# Reading the interface between a minibinder and DarP

The starting design is an 82-residue minibinder whose three helices lie against a mostly helical surface of the dual-action ribosomal maturation protein DarP. Every structure and binding outcome here comes from prediction, with nothing measured.

Target sequence: MPKRPAENPEQSDDFVSKSQKKREMAERQELGTQLVNLTDSQLAKMPLDDELRDAVLLARKIRNKHEGYRRQLQFIGKLMRLRDIAPIEQALNNLKNAHQQQTSIFHEIETTRDKLLHEGDDALQEFIEEHPHADRQKLRQLIRLAEKQRAEQKPPVAARQLFVYLRELLG

Starting binder: MEELLKEANELIEFLEEAIEEAEEDGQEELIDKAKNLLEIAKDYREALEEGDEEDIKEYAKPLGKIGKEYAPIFRRYLGYDV

Co-folded model of the target and the binder:
């Protein structure tokens, strides 16, 4: 029974199936689409050489020009095949992991804020026991003000400020 | 068409509010995400105003995907729905 080689299969043979080649091409096109959809600050941090970066920037500029845009995406995919894309893949994966962590943190903050605003002093006491460095007086003041603003149908500034403070404590 | 344009205008106004408040609070990642979604929303509005069915379809896709993920986050951050 043949052993799996210790070597990287991508480097080891000409033997790659048509199905695997099609999958690799689809992966390259998807990476190009991911680059085009990054925010400006995210794209600036990507490890792209000038040729690839210019191609992505052009695609972003002509995003609403259907035929040209699709051709530009195909060109970006071609440029990807001419390169070691591992640094790009790693940077995109790091962004994905950071995004997932931020989303999880936002959910925790929202859940905690909702509990503090709706479940009274018991929720506040529980939170303080879990986060002993939290400022109890500040939390109580923000909770009371948020309830007042809601009851008076005023802009929910205190609820937003509570979110910001909880993010400092939990993030 | 009128309904879609109204919805686009409402989203744009909401995102502009979210950006203003996030800038006041120094929430840089929220600012970055809201500005990205706002750009897409403005392009979508322009496509609706021009009646360009292909552009409407192309912008609706990322707008819907990104909007479904982030608009609830912005709304709850601002303190609505609490």
């Amino acid at each position: 029974m043949p052993k799996r080689p210790a070597e990287n299969p991508e480097q080891s043979d000409d033997f790659v199936s048509k199905s695997q080649k099609k999958r690799e091409m689809a992966e390259r096109q998807e990476l190009g689409t991911q680059l085009v959809n990054l925010t400006d600050s995210q794209l600036a941090k990507m490890p792209l050489d000038d040729e690839l970066r210019d191609a992505v920037l052009l695609a972003r500029k002509i995003r609403n020009k259907h035929e040209g845009y699709r051709r530009q995406l195909q060109f970006i995919g071609k440029l990807m095949r001419l390169r070691d894309i591992a640094p790009i893949e790693q940077a995109l994966n790091n962004l994905k992991n950071a995004h997932q962590q931020q989303t999880s943190i936002f959910h925790e903050i929202e859940t905690t804020r909702d509990k503090l605003l709706h479940e009274g002093d018991d929720a506040l006491q529980e939170f303080i026991e879990e986060h002993p460095h939290a400022d109890r007086q500040k939390l109580r003041q923000l909770i009371r003000l948020a309830e007042k603003q809601r009851a008076e149908q005023k802009p929910p500034v205190a609820a937003r400020q509570l979110f910001v403070y909880l993010r400092e404590l939990l993030g | 068409m009128e309904e879609l344009l109204k919805e686009a205008n409402e989203l744009i106004e909401f995102l502009e509010e979210a950006i203003e408040e996030a800038e006041e609070d120094g929430q840089e990642e929220l600012i970055d995400k809201a500005k990205n979604l706002l750009e897409i929303a403005k392009d979508y509005r322009e496509a609706l105003e021009e009646g360009d069915e292909e552009d409407i379809k192309e912008y609706a896709k990322p707008l819907g995907k990104i909007g479904k993920e982030y608009a609830p986050i912005f709304r709850r951050y601002l303190g609505y729905d609490v």

The binder's first helix faces target Arg160 and Val164, and its second meets target Thr39, Gln102 and Phe106. The third runs from the target's Arg63–His66 stretch past His99 to Glu110 and Phe163, and the tail reaches target Leu117 and Pro156. Each round alters the parent sequence, meaning the best binder so far.

## Around target His99, Arg160 and Arg167

Q: Binder Tyr70 rests against target His99 and hydrogen-bonds to it. With Y70K, is binding tightened or loosened?

A: Greatly loosened, by the look of the prediction, and Tyr70 stays. The variant cannot be placed reliably on the target. A flexible, charged lysine is probably a poor substitute for the broad aromatic ring.

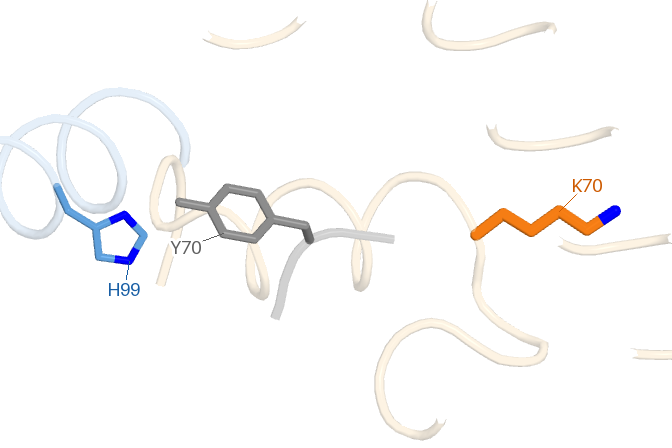
Y70K laid onto the parent's pose near target His99, with the old side chain gray, the new one orange and target residues blue. Only one of the repeated predictions is pictured each time, with dashes for its possible hydrogen bonds; the text goes by what most predictions agree on, which may be fewer bonds.

Q: Binder Asp25 forms a salt bridge with target Arg160 and touches target Val164. If you ordered the D25E variant, should you expect better or worse binding?

A: Far worse; predicted binding drops, and the change is discarded. No dependable binding arrangement emerges. Since the charge is unchanged, glutamate's extra length or flexibility may be responsible.

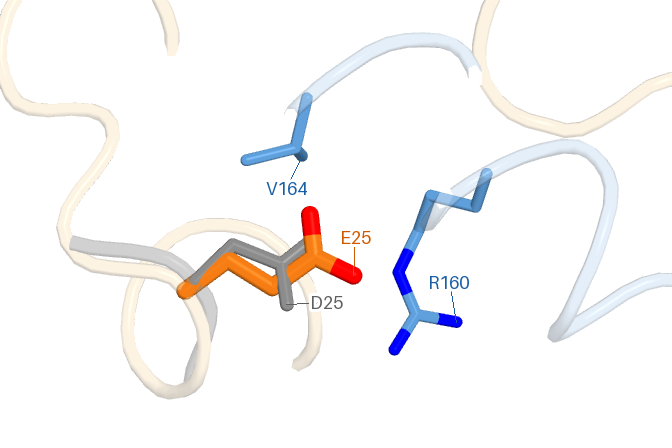
D25E overlaid on the parent's pose beside target Arg160 and Val164.

Q: Binder Glu21 lies against target Arg160 and pairs with its charge. Does E21F do anything to binding at all?

A: Yes, it strengthens predicted binding, and E21F enters the parent sequence. Phe21 packs against target Arg160 and Val164. The binder shifts, so that its Glu17 takes over the salt bridge to target Arg160 and its Asp25 turns to target Arg167. The ring plausibly suits the nonpolar patch formed by valine and arginine's carbon chain.

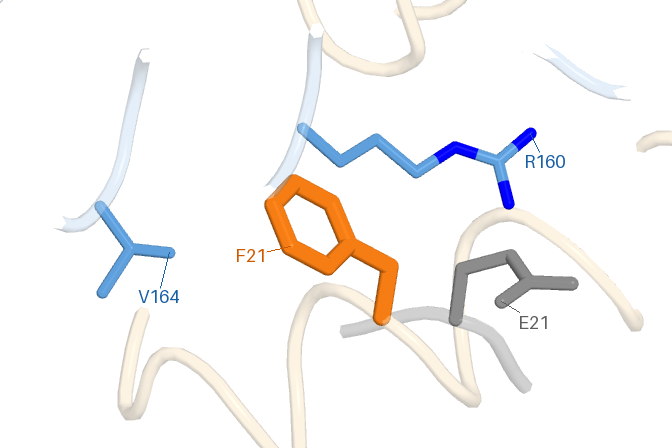
E21F with target Arg160 and Val164.

Q: Binder Gln27, in the loop after the first helix, now only grazes target Phe106 and Arg167. Does Q27E tighten or loosen binding?

A: It loosens it in the model, so Gln27 stays. Glu27 gains a salt bridge to target Arg167, but the binder moves: its Glu17 leaves target Arg160, and its Phe21 leaves target Val164. The new charge pair may not repay those losses.

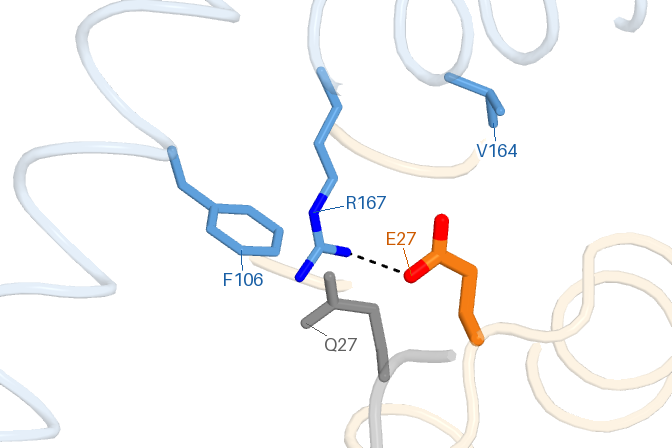
Q27E among target Phe106, Val164 and Arg167.

Q: Binder Phe21 covers target Arg160 and Val164. Would an F21Y variant bind better or worse than the parent sequence?

A: Worse; computed binding drops, and Phe21 is kept. Tyr21 touches target Arg160 but loses Val164, and in the shifted complex binder Asp25 replaces Glu17 as that arginine's partner. The added hydroxyl probably makes the ring a poorer match for a nonpolar patch.

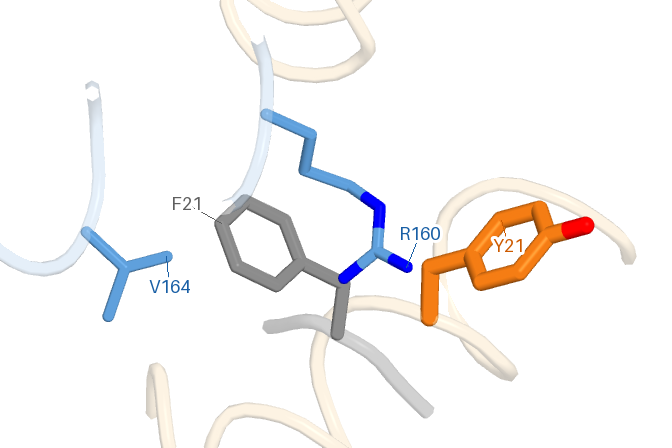
F21Y beside target Arg160 and Val164.

## Around target Thr39, Phe106 and Phe163

Q: Binder Asp32, in the second helix, sits near the like-charged target Asp40, while binder Pro62, in the third, has no lasting target contact. With D32L/P62L, is binding tightened or loosened?

A: Sharply loosened, the prediction suggests, and neither change is kept. The model finds no convincing placement. Removing a possible charge repulsion seems insufficient, and either leucine could be at fault.

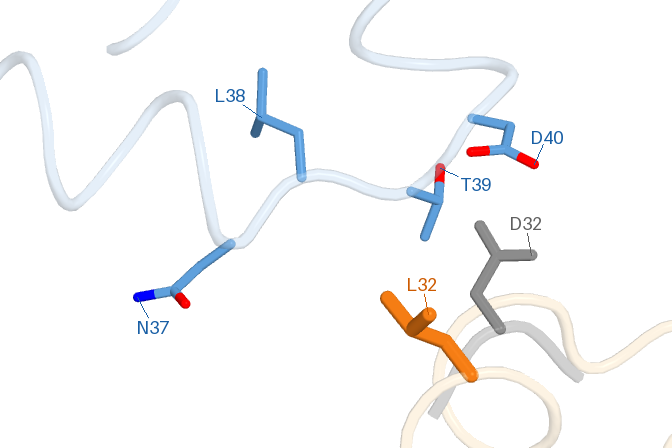
D32L near target Asn37, Leu38, Thr39 and Asp40.

Q: Binder Asp25 pairs with target Arg167, and third-helix Glu58 lies against target His66, hydrogen-bonding to its backbone. Does D25L/E58D affect binding at all?

A: Yes, it weakens modelled binding, and the parent sequence stands. Leu25 packs against target Phe163 and Arg167 and makes a backbone hydrogen bond to the latter, but the salt bridge is gone. The shorter Asp58 merely brushes target Asn64. Either lost polar interaction might outweigh the added packing.

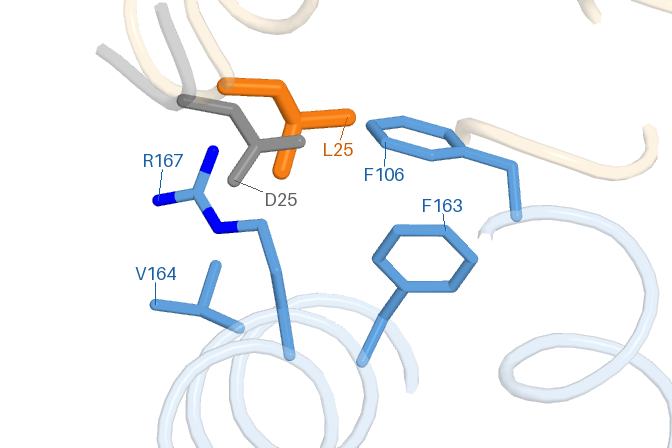
D25L with target Phe106, Phe163, Val164 and Arg167.

Q: Binder Leu30, early in the second helix, leans on target Phe106. Suppose you order L30K: does it bind better or worse?

A: Much worse; predicted binding falls, and Leu30 remains. The variant's position on the target is uncertain. A charge is probably costly in this nonpolar setting, whether against the target or within the binder's own fold.

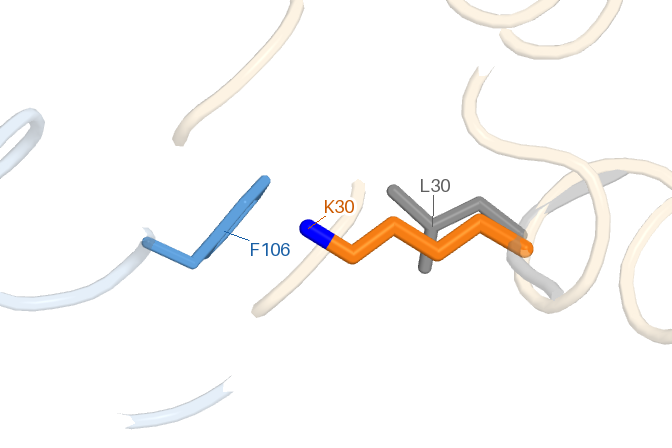
L30K superimposed on the parent's pose at target Phe106.

Q: Binder Lys33, in the second helix, skims target Asn37, and third-helix Tyr77 nestles against target Phe106 and Phe163. Does K33A/Y77F make any difference to binding?

A: Yes, it greatly weakens it in the prediction, and both changes are dropped. There is no trustworthy complex to inspect. Phenylalanine keeps the ring, so tyrosine's hydroxyl may matter, but so may the missing lysine.

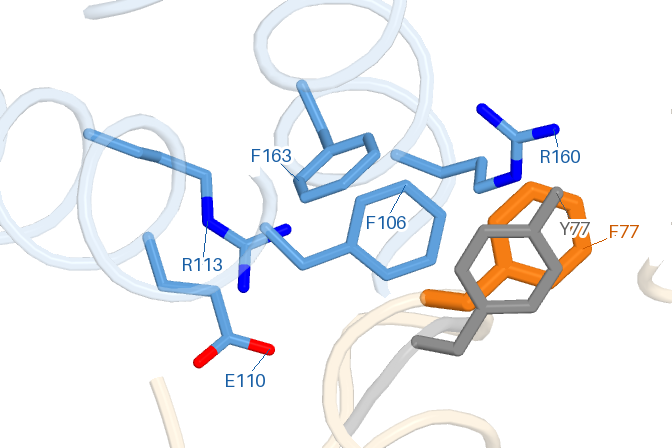
Y77F amid target Phe106, Glu110, Arg113, Arg160 and Phe163.

Q: Binder Asn36, in the second helix, touches and hydrogen-bonds to target Arg63, while third-helix Ile73 currently has no consistent target partner. With N36Q/I73M, does binding tighten or loosen?

A: It tightens, going by the model, and both changes join the parent sequence. Met73 reaches target Phe106, which binder Leu30 leaves, while Gln36 only grazes target Asn37. Binder Asp32 also gains a hydrogen bond to target Ser41. Unbranched methionine may fit the aromatic ring better, although neither change is tested alone.

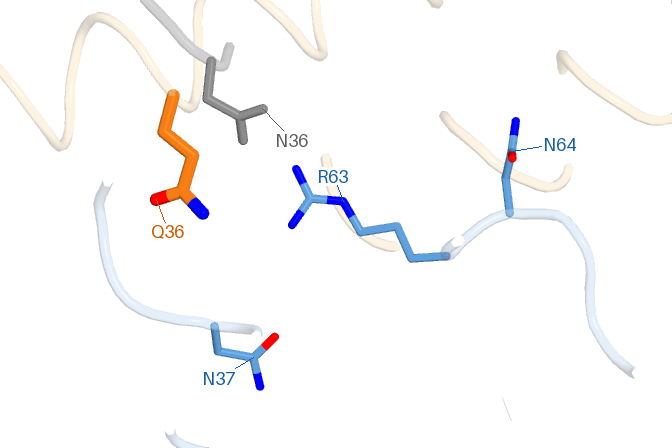
N36Q with target Asn37, Arg63 and Asn64.

Q: Binder Glu29, in the second helix, hydrogen-bonds to target His99, and binder Tyr77 still meets target Phe106 and Phe163. Would E29S/Y77F bind better or worse than the parent sequence?

A: Far worse; computed binding drops, and the pair is set aside. Its contacts cannot be read with confidence. A second large loss involving Y77F adds suspicion about the hydroxyl, yet serine's short reach could also contribute.

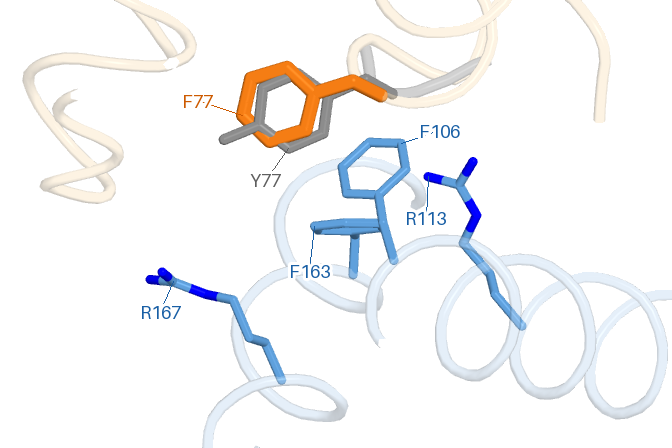
Y77F beside target Phe106, Arg113, Phe163 and Arg167.

## The binder's loop, tail and neighbouring helices

Q: Binder Glu17 pairs with target Arg160, and binder Phe21 covers target Arg160 and Val164. Binder Arg76, in the third helix, forms a salt bridge with target Glu110 and a backbone hydrogen bond to target Arg113. The tail's Val82 contacts target Leu117 and Arg150. Does E17Q/F21E/R76Y/V82Q do anything to binding?

A: Yes, it severely weakens predicted binding, and nothing carries forward. The binder has no clear resting place. Reversing E21F probably hurts, as may losing the charge pairs, but the effects cannot be separated.

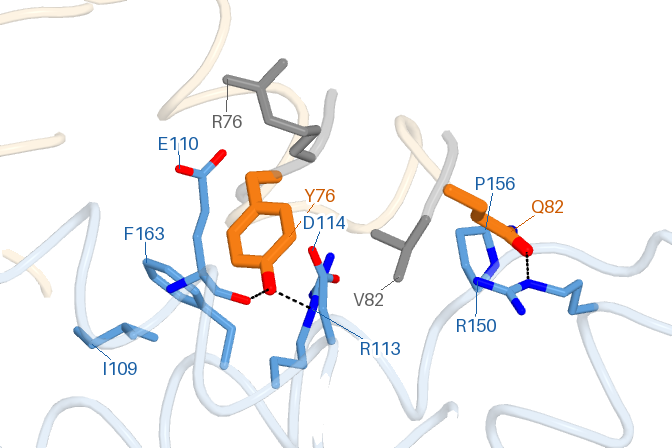
R76Y and V82Q near target Glu110, Arg113, Asp114, Arg150 and Pro156.

Q: Binder Gln27 now hydrogen-bonds to target Arg167, and binder Glu29 to target His99. With Q27E/E29F, is binding tightened or loosened?

A: Seemingly neither, as modelled, so the parent sequence is retained. Glu27 forms a salt bridge with target Arg167, and Phe29 lies against target His99 and Gln102. As with Q27E alone, binder Glu17 loses target Arg160 and binder Phe21 loses target Val164. Gains and losses may roughly cancel.

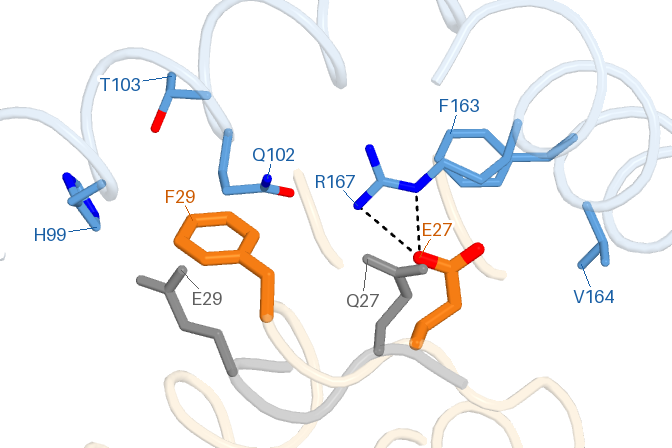
Q27E/E29F with target His99, Gln102, Phe163 and Arg167.

Q: Binder Gln27 contacts target Arg167, while its neighbour Glu28 touches target Ser41 and pairs with target Lys45. If you ordered Q27K/E28Q, would it bind better or worse?

A: Much worse; expected binding drops, and neither change stays. No reliable complex is predicted. Lysine may be repelled by target Arg167, and glutamine cannot preserve the salt bridge, so either could be costly.

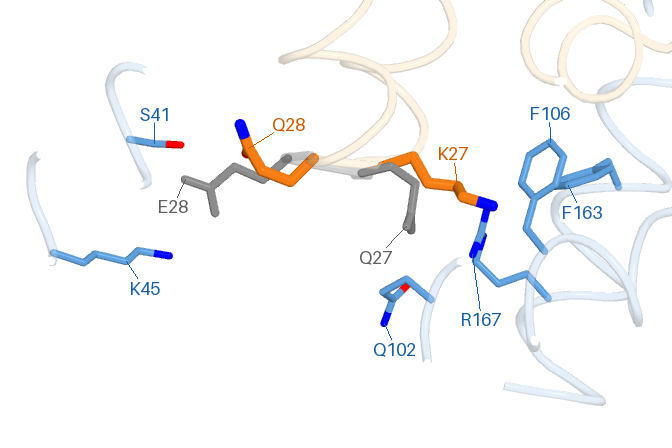
Q27K/E28Q laid onto the parent's pose near target Ser41, Lys45, Phe106 and Arg167.

Q: Binder Gly79, where the tail begins, makes only glancing contact with target Arg113, Pro156 and Ala159. Does G79W alter binding at all?

A: Yes, it strongly weakens computed binding, and Gly79 remains. The model cannot settle on a placement. Tryptophan may be too bulky here, or the turn may need backbone angles that favor glycine.

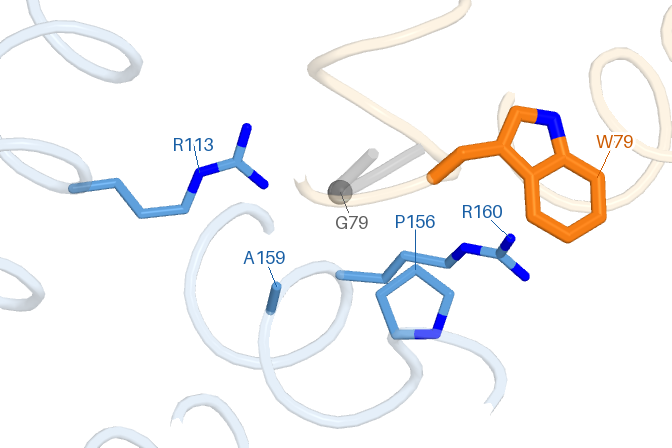
G79W overlaid on the parent's pose among target Arg113, Pro156, Ala159 and Arg160.

## Around target Ser41 and the Arg63 loop

Q: Binder Asp32 touches target Thr39 and hydrogen-bonds to target Ser41, while binder Arg76 pairs with target Glu110. Does D32T/R76D tighten or loosen binding?

A: It loosens it greatly, according to the prediction, and the parent sequence stands. The new contacts are uncertain. Asp76 could turn attraction to target Glu110 into repulsion, and Thr32 may not reproduce aspartate's hydrogen bonding.

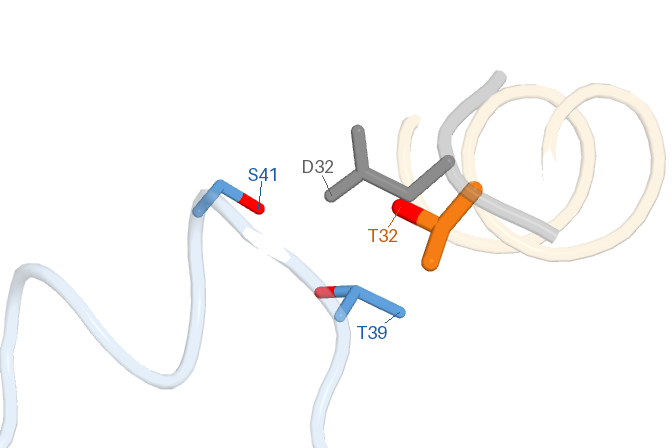
D32T superimposed on the parent's pose beside target Thr39 and Ser41.

Q: Binder Tyr59, in the third helix, hydrogen-bonds to target Asn64. Glu54 and Pro62 in that helix, and Asp43 in the second, have no regular target partners. Would you expect D43Q/E54D/Y59M/P62I to bind better or worse?

A: Far better; predicted binding improves, and all four changes enter the parent sequence. Gln43 hydrogen-bonds to the backbone of target Arg60 and Lys61, and also to target Arg63 and Asn64. Met59 packs against target Arg63 and Asn64, Ile62 joins it at Arg63, and Asp54 just brushes target His66.

Glutamine can donate hydrogen bonds that a charged aspartate cannot, and nonpolar side chains can cover arginine's carbon chain. Together these plausibly secure the target loop, though no single change can be credited.

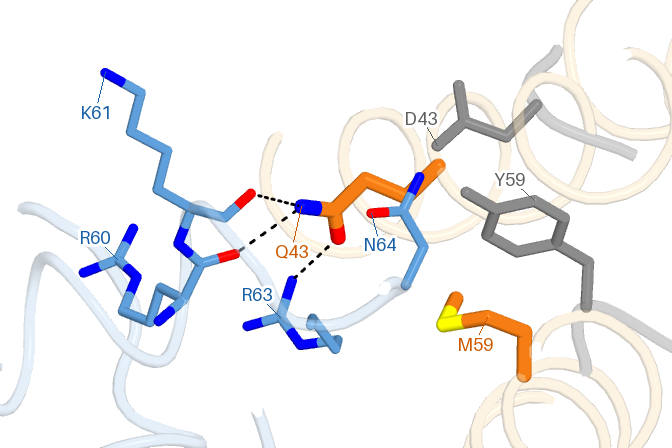
D43Q and Y59M with target Arg60, Lys61, Arg63 and Asn64.

Q: Binder Asp32 hydrogen-bonds to target Thr39 and Ser41, binder Asp54 skims target His66, and binder Ile62 leans on target Arg63. Binder Leu78, ending the third helix, meets target Arg160 through packing and a backbone hydrogen bond. Does D32E/D54P/I62V/L78E do anything to binding?

A: Yes, it weakens modelled binding sharply, and the changes are dropped. No credible arrangement emerges. Glu32 may overreach, Pro54 may disturb its helix, and Val62 or Glu78 may give up packing, but the cause is unresolved.

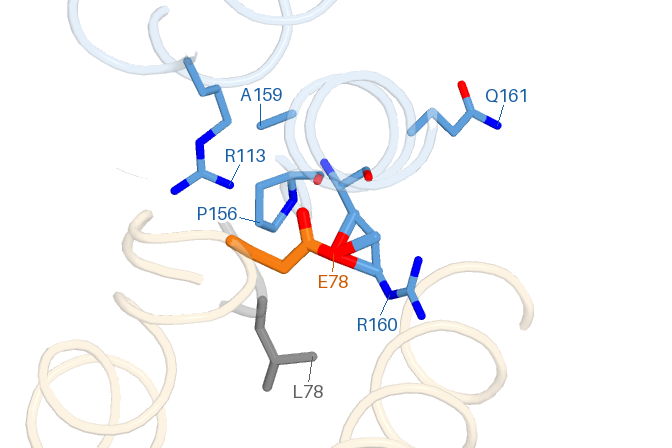
L78E near target Arg113, Pro156, Ala159, Arg160 and Gln161.

## The whole interface

The best design overall carries E21F/N36Q/D43Q/E54D/Y59M/P62I/I73M. Its interface is confidently modelled, and it is predicted to bind far better than the starting design.

Final binder: MEELLKEANELIEFLEEAIEFAEEDGQEELIDKAKQLLEIAKQYREALEEGDEDDIKEMAKILGKIGKEYAPMFRRYLGYDV

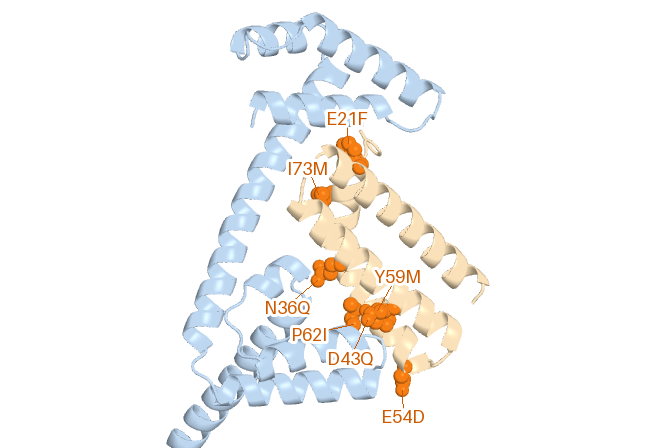
The final complex, with the target pale blue, the binder pale orange and side chains that differ from the start as orange spheres.

The predictions favor nonpolar packing bordered by matched charges and hydrogen bonds. The clearest preference is at binder position 21, where phenylalanine outperforms glutamate and tyrosine beside target Arg160 and Val164. Nearby, binder Glu17 and Asp25 pair with target Arg160 and Arg167, alongside the neutral binder Gln27.

Other preferences rest on combined changes. At the target's Arg63 loop, the models favor an amide at binder position 43 and nonpolar side chains at 59 and 62. They place binder Met73 and Tyr77 against the target's Phe106 and Phe163 patch, the short binder Asp32 at target Thr39 and Ser41, and the positive binder Arg76 opposite target Glu110.

Single changes argue against lysine at binder positions 30 and 70, glutamate at 25 or by itself at 27, and tryptophan at 79. Y77F also deserves caution, although it is never isolated. Even a conservative change or a new salt bridge can lower predicted binding, so judge each by what happens across the whole interface.